# Shaping a minibinder against a T5 Orf172 domain protein

The target was a bacterial protein containing a bacteriophage T5 Orf172 DNA-binding domain, and the binder was a 68-residue miniprotein.

Target sequence: MSQNTLYIAEPIFSEKLQKFDSESAFPPIKKIGITTDHPERREKELLGTTSPVKISIVKAWTDIDARKVESMLHTILDNTRLDGEFFWDGNETLIEAVTDFIKAYHPEAKEIAISNDPDVSAATEVVQRKNAQRIYTEVIPVLDSLSIKYNITKNGKSVRFQLGQYNLAISGRTGDRYTLTIWSKTRTTEQTLSDFENSQELSANSSEDSNRKARIPMSRLTVIIESIKKYISTNVKGA

Starting design: SERIFRVELDVTHDPRTDESSVRVRVFDEDGEIPLRDFTLSDEGISMSEALRDGIHAARLTITLLRAQ

Predicted complex (target, then binder):
């Protein structure tokens, strides 16, 4: 019996490209695939292409029916499909959600360590540190200046904080913009959308399907967060 | 409080193609329009296997929705 490995990968800029543009992060795109080889060998194949954009495996699991799970993911996520087996993950939640799913429903699964090629491992760590550094250098000073408590996710790509009854996340730096996401543990998605439907800053900066999510310029982070904080305290019940 | 979802599963089998299918619809607790509506199909599997696949896909769907 062949053993299939399920993996989630993301595009990264090559080291040579990063030399010329060290500030940009790749858009929040994920590849969901399977391989019958050891994941380190598959990652080497993906990274061996002659391209300024490389594909880096971020998570992998074995000892599950990888073909079945991949097929389900591709079907469920079809509305966010780009090209082929690549999907838009604008709020950077896909890897964590799939990890949580596998932990909950596939306790037999083994998460595979992604590193048997020193050059591949080093490149992946550099990209992850750079993304965490961008959060630390660009977003954290804004939150500190506003006396807002926060936490950074384990992968370093997102910072989460609370304003009143709402949770907020800033993530997915692409170009000069971040994705801002707002949700509540006590209100439904529809209620949260209604809560912010008249917010000038969210409406003016929304690039997706709702006032719950917005693409915001890094240069306006302080102004936008202050505006949301004031809006919540003035206009939202229970703020 | 955790978001509550309602799931509807419709399993069928076409004896001409030996294909079993499961339609999975996931709703908000009080919703009338599904948040997700999709079908899984496979040849040579029983209706029981299709149902198990549908339940598994519903669990994955709910996990993805809760992460948003």

The site was a mostly helical patch of the target. Its hydrophobic residues included Met72, Ile76, Ala97 and Phe101, accompanied by the more polar Lys68, Thr75, Asn79 and Tyr105. The binder faced it with its helix and third strand.

Structures and outcomes alike were computed, not measured, with each change judged by its predicted interface. A script chose the substitutions, and every mutant was built on and compared with the best design so far, called the working design.

## 1. Thr12Ser

Thr12Ser left the modelled interaction about the same. This position, on the binder's first strand, had no consistent contact with the target as either threonine or serine, so the missing methyl group probably mattered little. The starting sequence remained the working design.

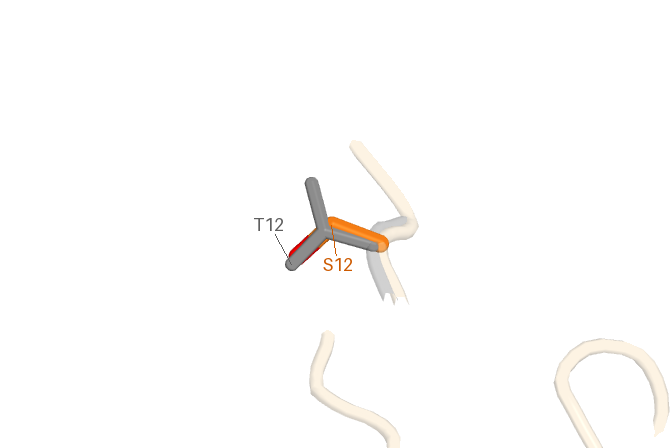
Thr12Ser, with no target residue near enough to draw; close-ups show old side chains in gray, new ones in orange and target residues in blue. Here and below, any dashes link polar atoms that lie close in one sampled model; the discussion ignores those that don't recur across predictions.

## 2. Phe38Lys

With Phe38Lys, predicted binding hardly changed, and the substitution was not kept. On the binder's third strand, phenylalanine had rested against the target's Thr75 and Ile76, and lysine did likewise. Its long carbon chain may have stood in for the ring, suggesting that this contact did not require an aromatic residue.

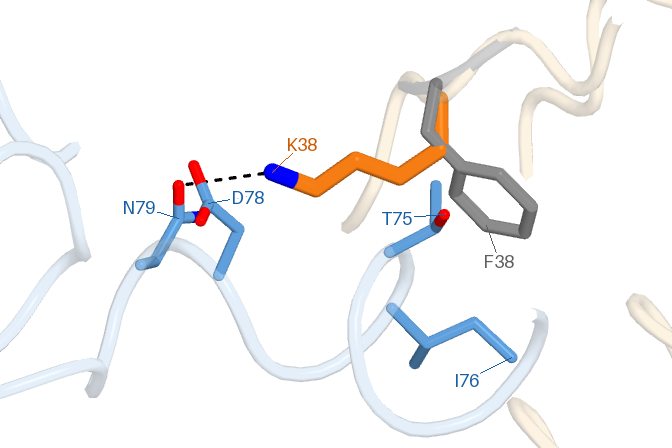
Phe38Lys beside target Thr75, Ile76, Asp78 and Asn79.

## 3. Ala57Arg + Leu64Ile

The Ala57Arg + Leu64Ile mutant was predicted to bind far worse and was discarded. In the binder's helix, Ala57 had sat against the target's Met72, while Leu64 had grazed a hydrophobic patch including Leu73, Ile76 and Leu77. The mutant could not be placed reliably on the target. A long, charged arginine might fit poorly where alanine had been, but its effect could not be separated from the isoleucine's.

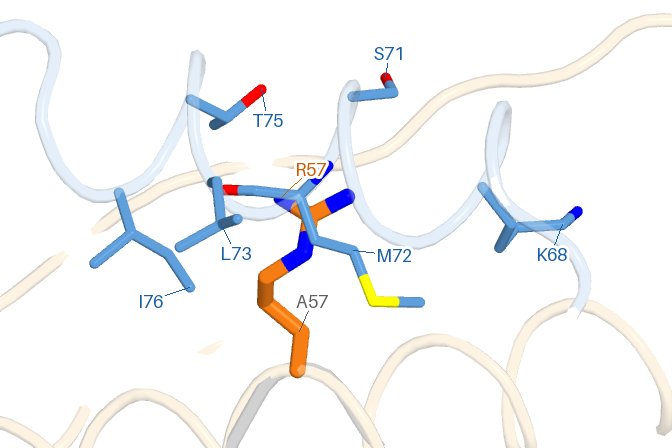
Ala57Arg laid onto the earlier design's pose, near target Lys68, Ser71, Met72, Leu73, Thr75 and Ile76.

## 4. Leu60Asn + Thr63Ala

Leu60Asn + Thr63Ala made the modelled interaction much weaker, and both were dropped. From the binder's helix, Leu60 had touched the target's Leu73, Ile76 and Phe101, and Thr63 had met Ala97 and Phe101. No trustworthy arrangement emerged for the mutant. Both changes removed nonpolar surface facing a greasy patch, so either could have contributed.

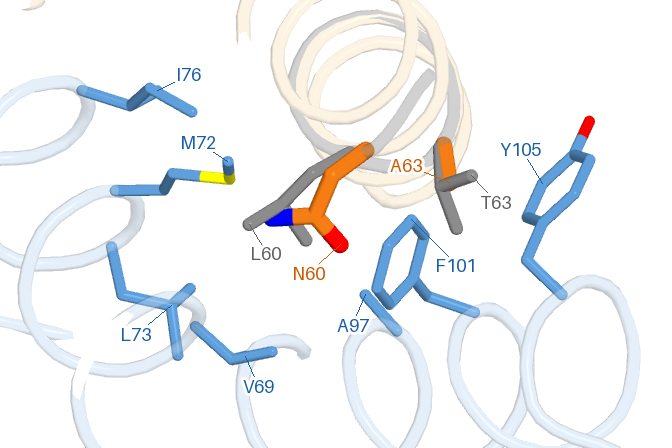
Leu60Asn + Thr63Ala laid onto the earlier design's pose, with target residues including Leu73, Ile76, Ala97 and Phe101.

## 5. Phe38Tyr

The Phe38Tyr mutant was predicted to bind better and became the working design. Tyrosine lay against the target's Thr75 and Ile76, just as phenylalanine and lysine had. A ring with a polar tip may suit this partly polar spot, but no new hydrogen bond appeared, and the contacts did not explain the gain.

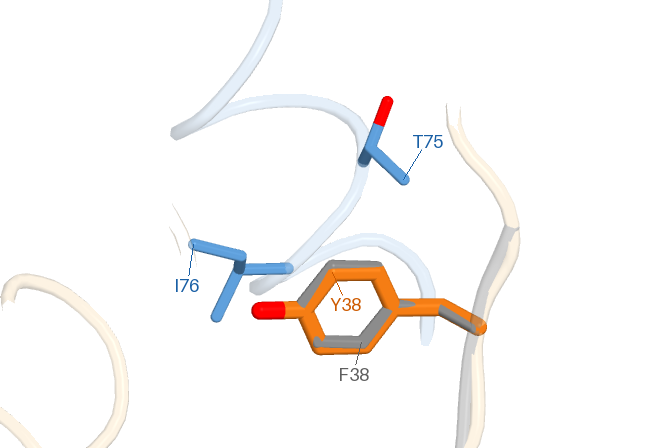
Phe38Tyr against target Thr75 and Ile76.

## 6. Ser48Ala

Ser48Ala strengthened the modelled interaction and was carried forward alongside Tyr38. Neither serine nor alanine at this helix position had a lasting contact with the target. Alanine favors helices, so it may have acted indirectly by steadying the binder.

Elsewhere, the binder's Asp42 gained a salt bridge to the target's Lys68, Leu40 settled against Met72, and Arg36 moved its packing from Ile76 to Asn79. The binder's Asp53 and His56 stopped packing against Lys68 and Met72, respectively.

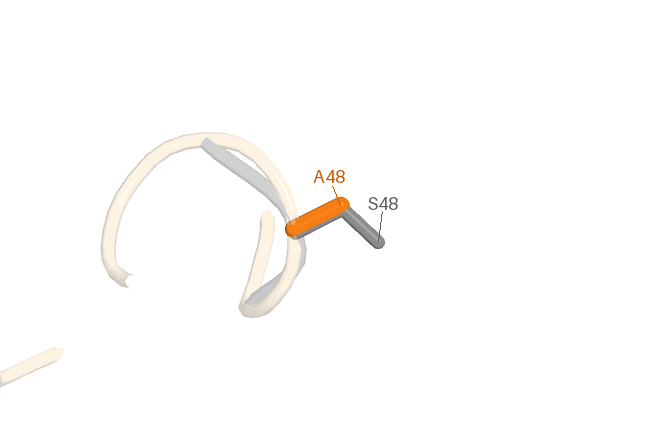
Ser48Ala, with no target residue close enough to show.

## 7. Arg36Asn

With Arg36Asn, the modelled interaction became far weaker, so arginine stayed. Reaching from the binder's third strand, it had hydrogen-bonded to the backbone of the target's Thr75 and Ile76 and to Asn79. The mutant had no dependable placement on the target. Asparagine can also donate hydrogen bonds, but it probably lacked the reach and positive charge that suited this site.

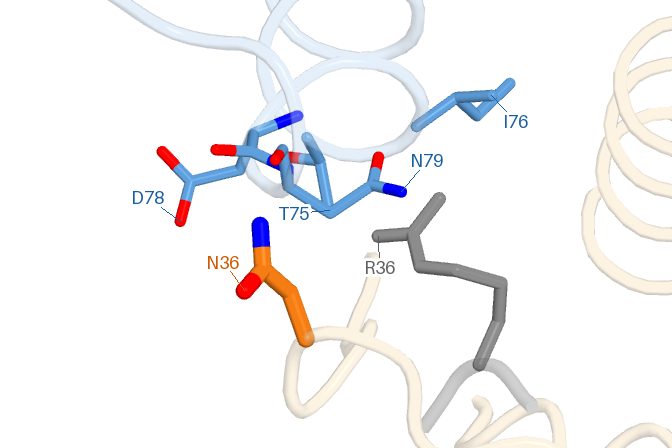
Arg36Asn laid onto the earlier design's pose, near target Thr75, Ile76, Asp78 and Asn79.

## 8. Thr39Ser

Thr39Ser made no appreciable difference to predicted binding and was not adopted. Both residues only brushed the target's Thr75. Neighboring side chains on a strand point in opposite directions, which may explain why position 39 contributed little despite lying between the binder's Tyr38 and Leu40.

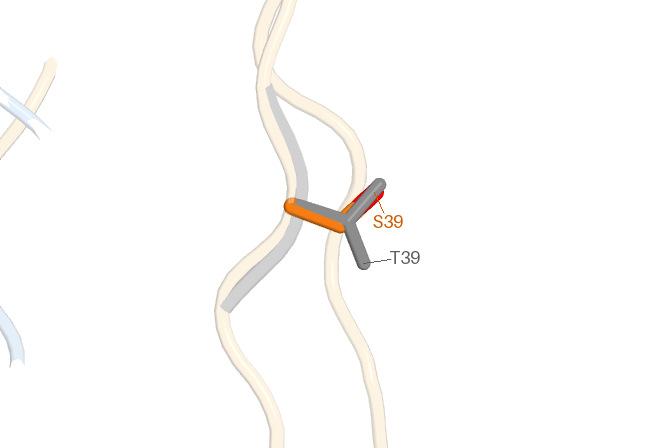
Thr39Ser, with no target residue within drawing range.

## 9. Leu60Ala

The Leu60Ala mutant was predicted to bind worse and was set aside. In the working design, this helix leucine had spanned the target's Ile76, Ala97 and Phe101. Alanine touched Met72 and Phe101 as the binder shifted. The binder's His56 gained contacts with Met72 and His106, but its Arg36 lost the hydrogen bond to Asn79, and its Asp42 lost the salt bridge to Lys68.

Consistent with the earlier mutant containing Asn60, this suggested that the patch needed a sizeable hydrophobic side chain.

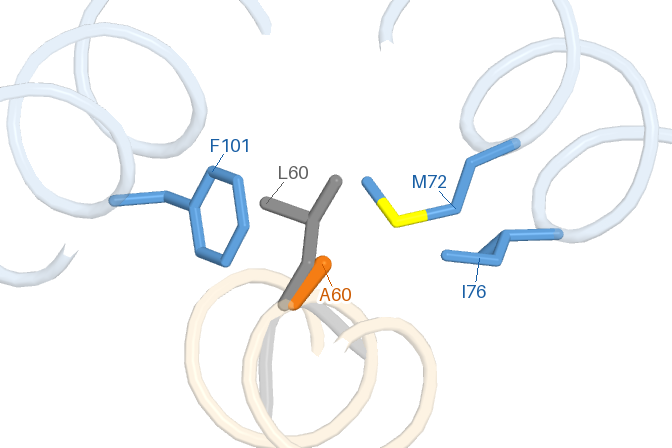
Leu60Ala with target Met72, Ile76 and Phe101.

## 10. Ala57Val

Ala57Val weakened the modelled interaction sharply, and alanine was retained. In the working design, this helix residue had nestled against the target's Ile76. Valine touched both Met72 and Ile76, but the binder moved, and its Arg36 lost hydrogen bonds to the Ile76 backbone and Asn79.

A new salt bridge from the binder's Glu49 to the target's Lys68 did not make up the difference. The space at position 57 seemed too tight even for valine.

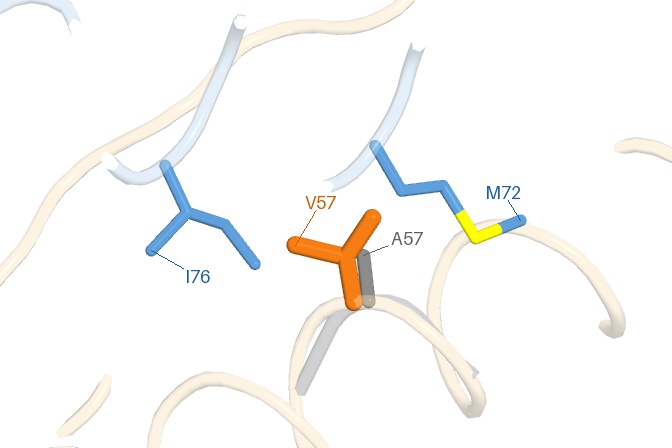
Ala57Val against target Met72 and Ile76.

## 11. Arg36Glu

For Arg36Glu, the prediction was much worse binding, and the working design stood. The binder adopted a different pose. Where arginine had bonded to the target's Thr75, Ile76 and Asn79, glutamate lay against Lys68 and hydrogen-bonded to Ser71.

A carboxylate cannot normally donate hydrogen bonds to backbone carbonyls. Together with the asparagine result, this pointed to a need for a long, positively charged donor.

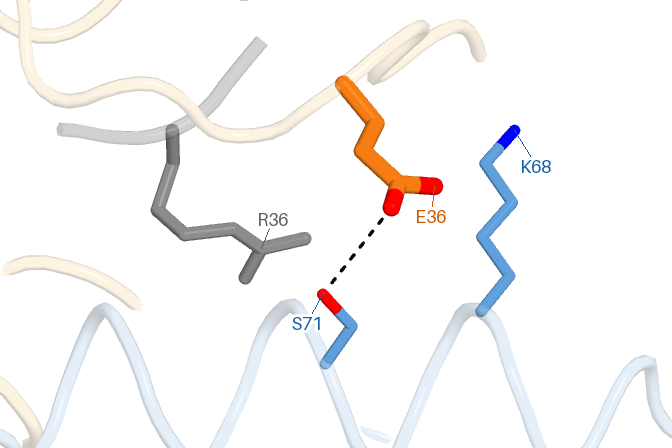
Arg36Glu with target Lys68 and Ser71.

## 12. Ala57Ile

The modelled interaction was far weaker with Ala57Ile, which was rejected. Isoleucine extended alanine's contact with the target's Ile76 to Met72 and Thr75. As with valine, however, the pose shifted and the binder's Arg36 lost its bonds to Ile76 and Asn79. The extra bulk apparently pushed the helix out of its favored position.

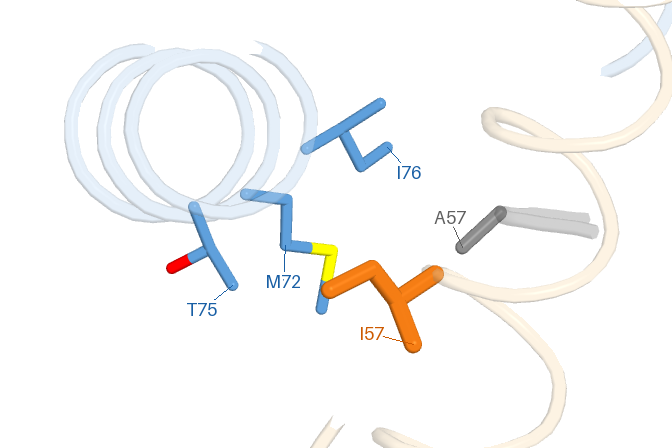
Ala57Ile among target Met72, Thr75 and Ile76.

## 13. Ala57Leu + Ala67Met

Ala57Leu + Ala67Met was predicted to bind much worse, and neither substitution was kept. Leucine touched the target's Met72 as well as Ile76. Near the end of the binder's helix, Ala67 had met the target's Thr93 and made a backbone hydrogen bond to Asn91. Methionine lacked that bond and spread across Thr93, Glu96, Ala97 and Asp100.

The binder again shifted, and its Arg36 let go of Ile76 and Asn79. This resembled the crowding inferred for valine and isoleucine, although methionine's share remained unknown.

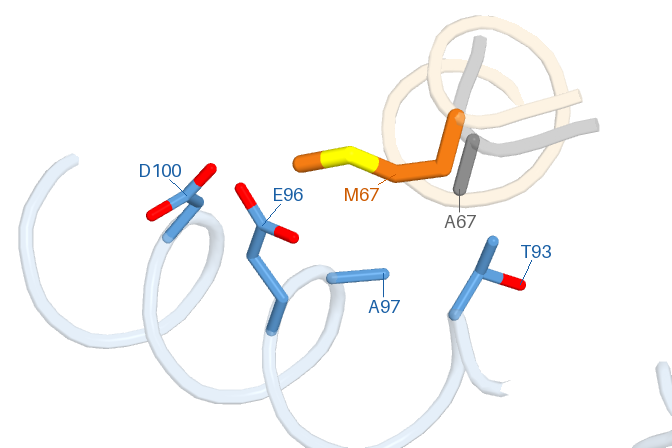
Ala67Met beside target Thr93, Glu96, Ala97 and Asp100.

## 14. Leu40Lys + Ile45Met

With Leu40Lys + Ile45Met, the modelled interaction weakened greatly, and the pair was discarded. On the binder's third strand, Leu40 had covered the target's Met72 and Thr75. Lysine still touched Met72 but traded Thr75 for a hydrogen bond to Ser71. In the following loop, Ile45 had skimmed the target's Lys68, whereas methionine made no regular contact.

The pose shifted, and the binder's Asp42 lost its salt bridge to Lys68. Bringing another positive charge near that lysine may have been unfavorable, but neither substitution was tested alone.

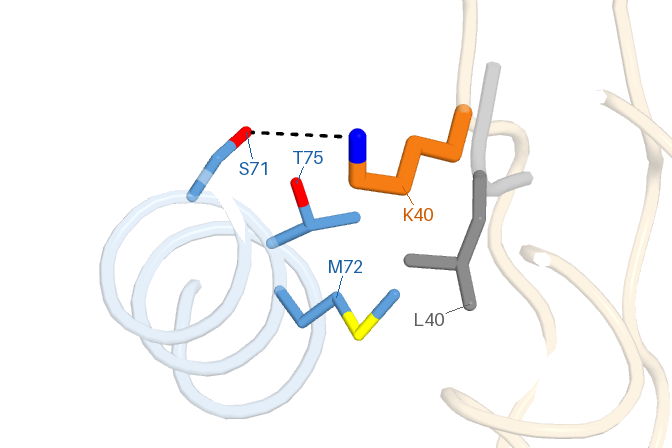
Leu40Lys with target Ser71, Met72 and Thr75.

## 15. Thr61Leu

The Thr61Leu mutant was predicted to bind far worse, so threonine remained. From the binder's helix, it had only lightly touched the target's Ile76, while leucine packed against that residue. The binder's Tyr38 gained a hydrogen bond to the target's Asn79, but Arg36 lost its bonds to Asn79 and the Ile76 backbone. Added bulk beside Ile76 again seemed to come at the arginine's expense.

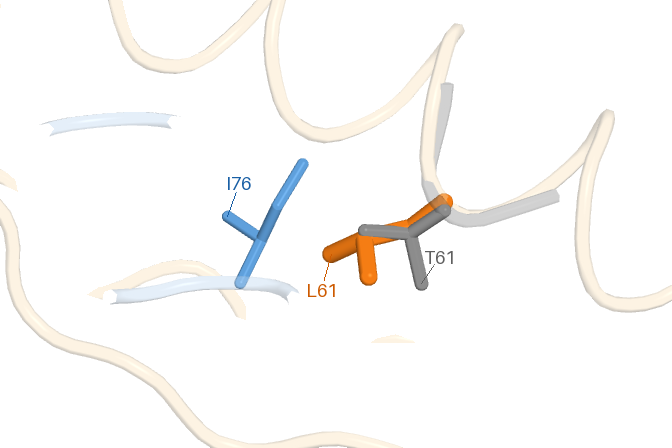
Thr61Leu against target Ile76.

## 16. Ser46Thr + Leu51Asn

Ser46Thr + Leu51Asn made the modelled interaction stronger, and both were kept. Neither position 46, in a binder loop, nor position 51, in the helix, held a persistent contact with the target before or after.

Nearby, the binder's Arg52 came to rest against the target's Tyr105 and hydrogen-bonded to its backbone, while Asp42 added packing against Lys68. The pair may have adjusted how the start of the helix sat, but neither could be credited individually.

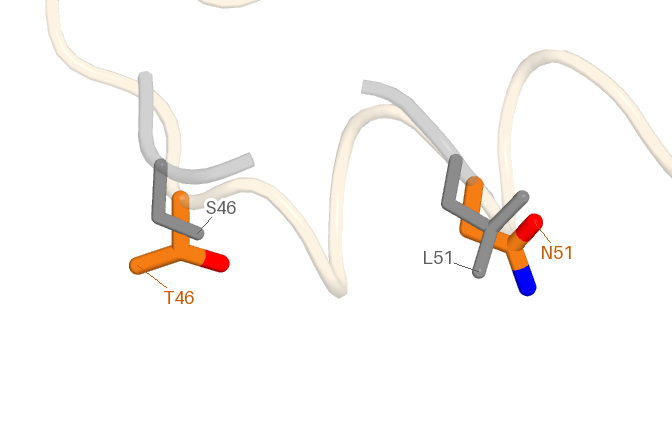
Ser46Thr + Leu51Asn, with no target residue close enough to draw.

## What this target wants from a binder

The best design combined Phe38Tyr + Ser46Thr + Ser48Ala + Leu51Asn. It had a confidently modelled interface and was predicted to bind far better than the starting design.

Final design: SERIFRVELDVTHDPRTDESSVRVRVFDEDGEIPLRDYTLSDEGITMAEANRDGIHAARLTITLLRAQ

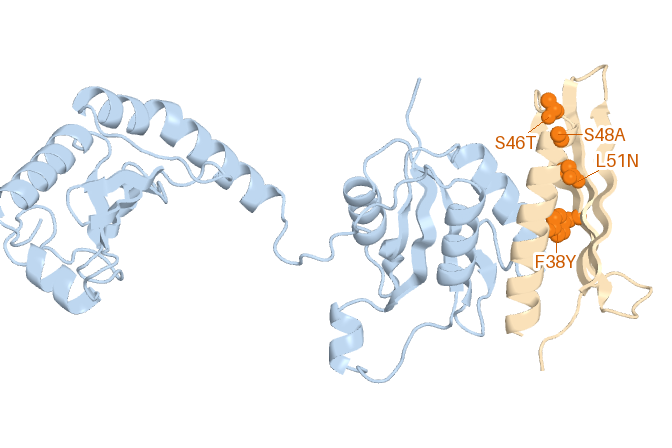
The final complex, with the target in pale blue, the binder in pale orange and side chains that differ from the start as orange spheres.

On the binder's strand, the predictions favored arginine at 36, reaching the target's Ile76 backbone and Asn79, and tyrosine at 38, over Thr75 and Ile76. The best model also had hydrophobic Leu40 against Met72 and acidic Asp42 paired with Lys68.

On the binder's helix, they favored a substantial hydrophobic residue at 60, with leucine covering the target's Ile76, Ala97 and Phe101. Smaller residues fared better beside Ile76: alanine at 57 and threonine at 61. The binder's Arg52, Asp53 and His56 surrounded the target's Tyr105, and Ala67 met Asn91 and Thr93, though none of these was tested alone. Away from direct contact, the predictions preferred Ala48 and the Thr46 and Asn51 pair.

The changes to avoid, according to the predictions, were shortening Arg36 or reversing its charge, shrinking Leu60, and enlarging position 57 or 61. Extra hydrophobic contact around the target's Ile76 repeatedly came with the loss of the binder's Arg36 hydrogen bonds and a weaker modelled interaction.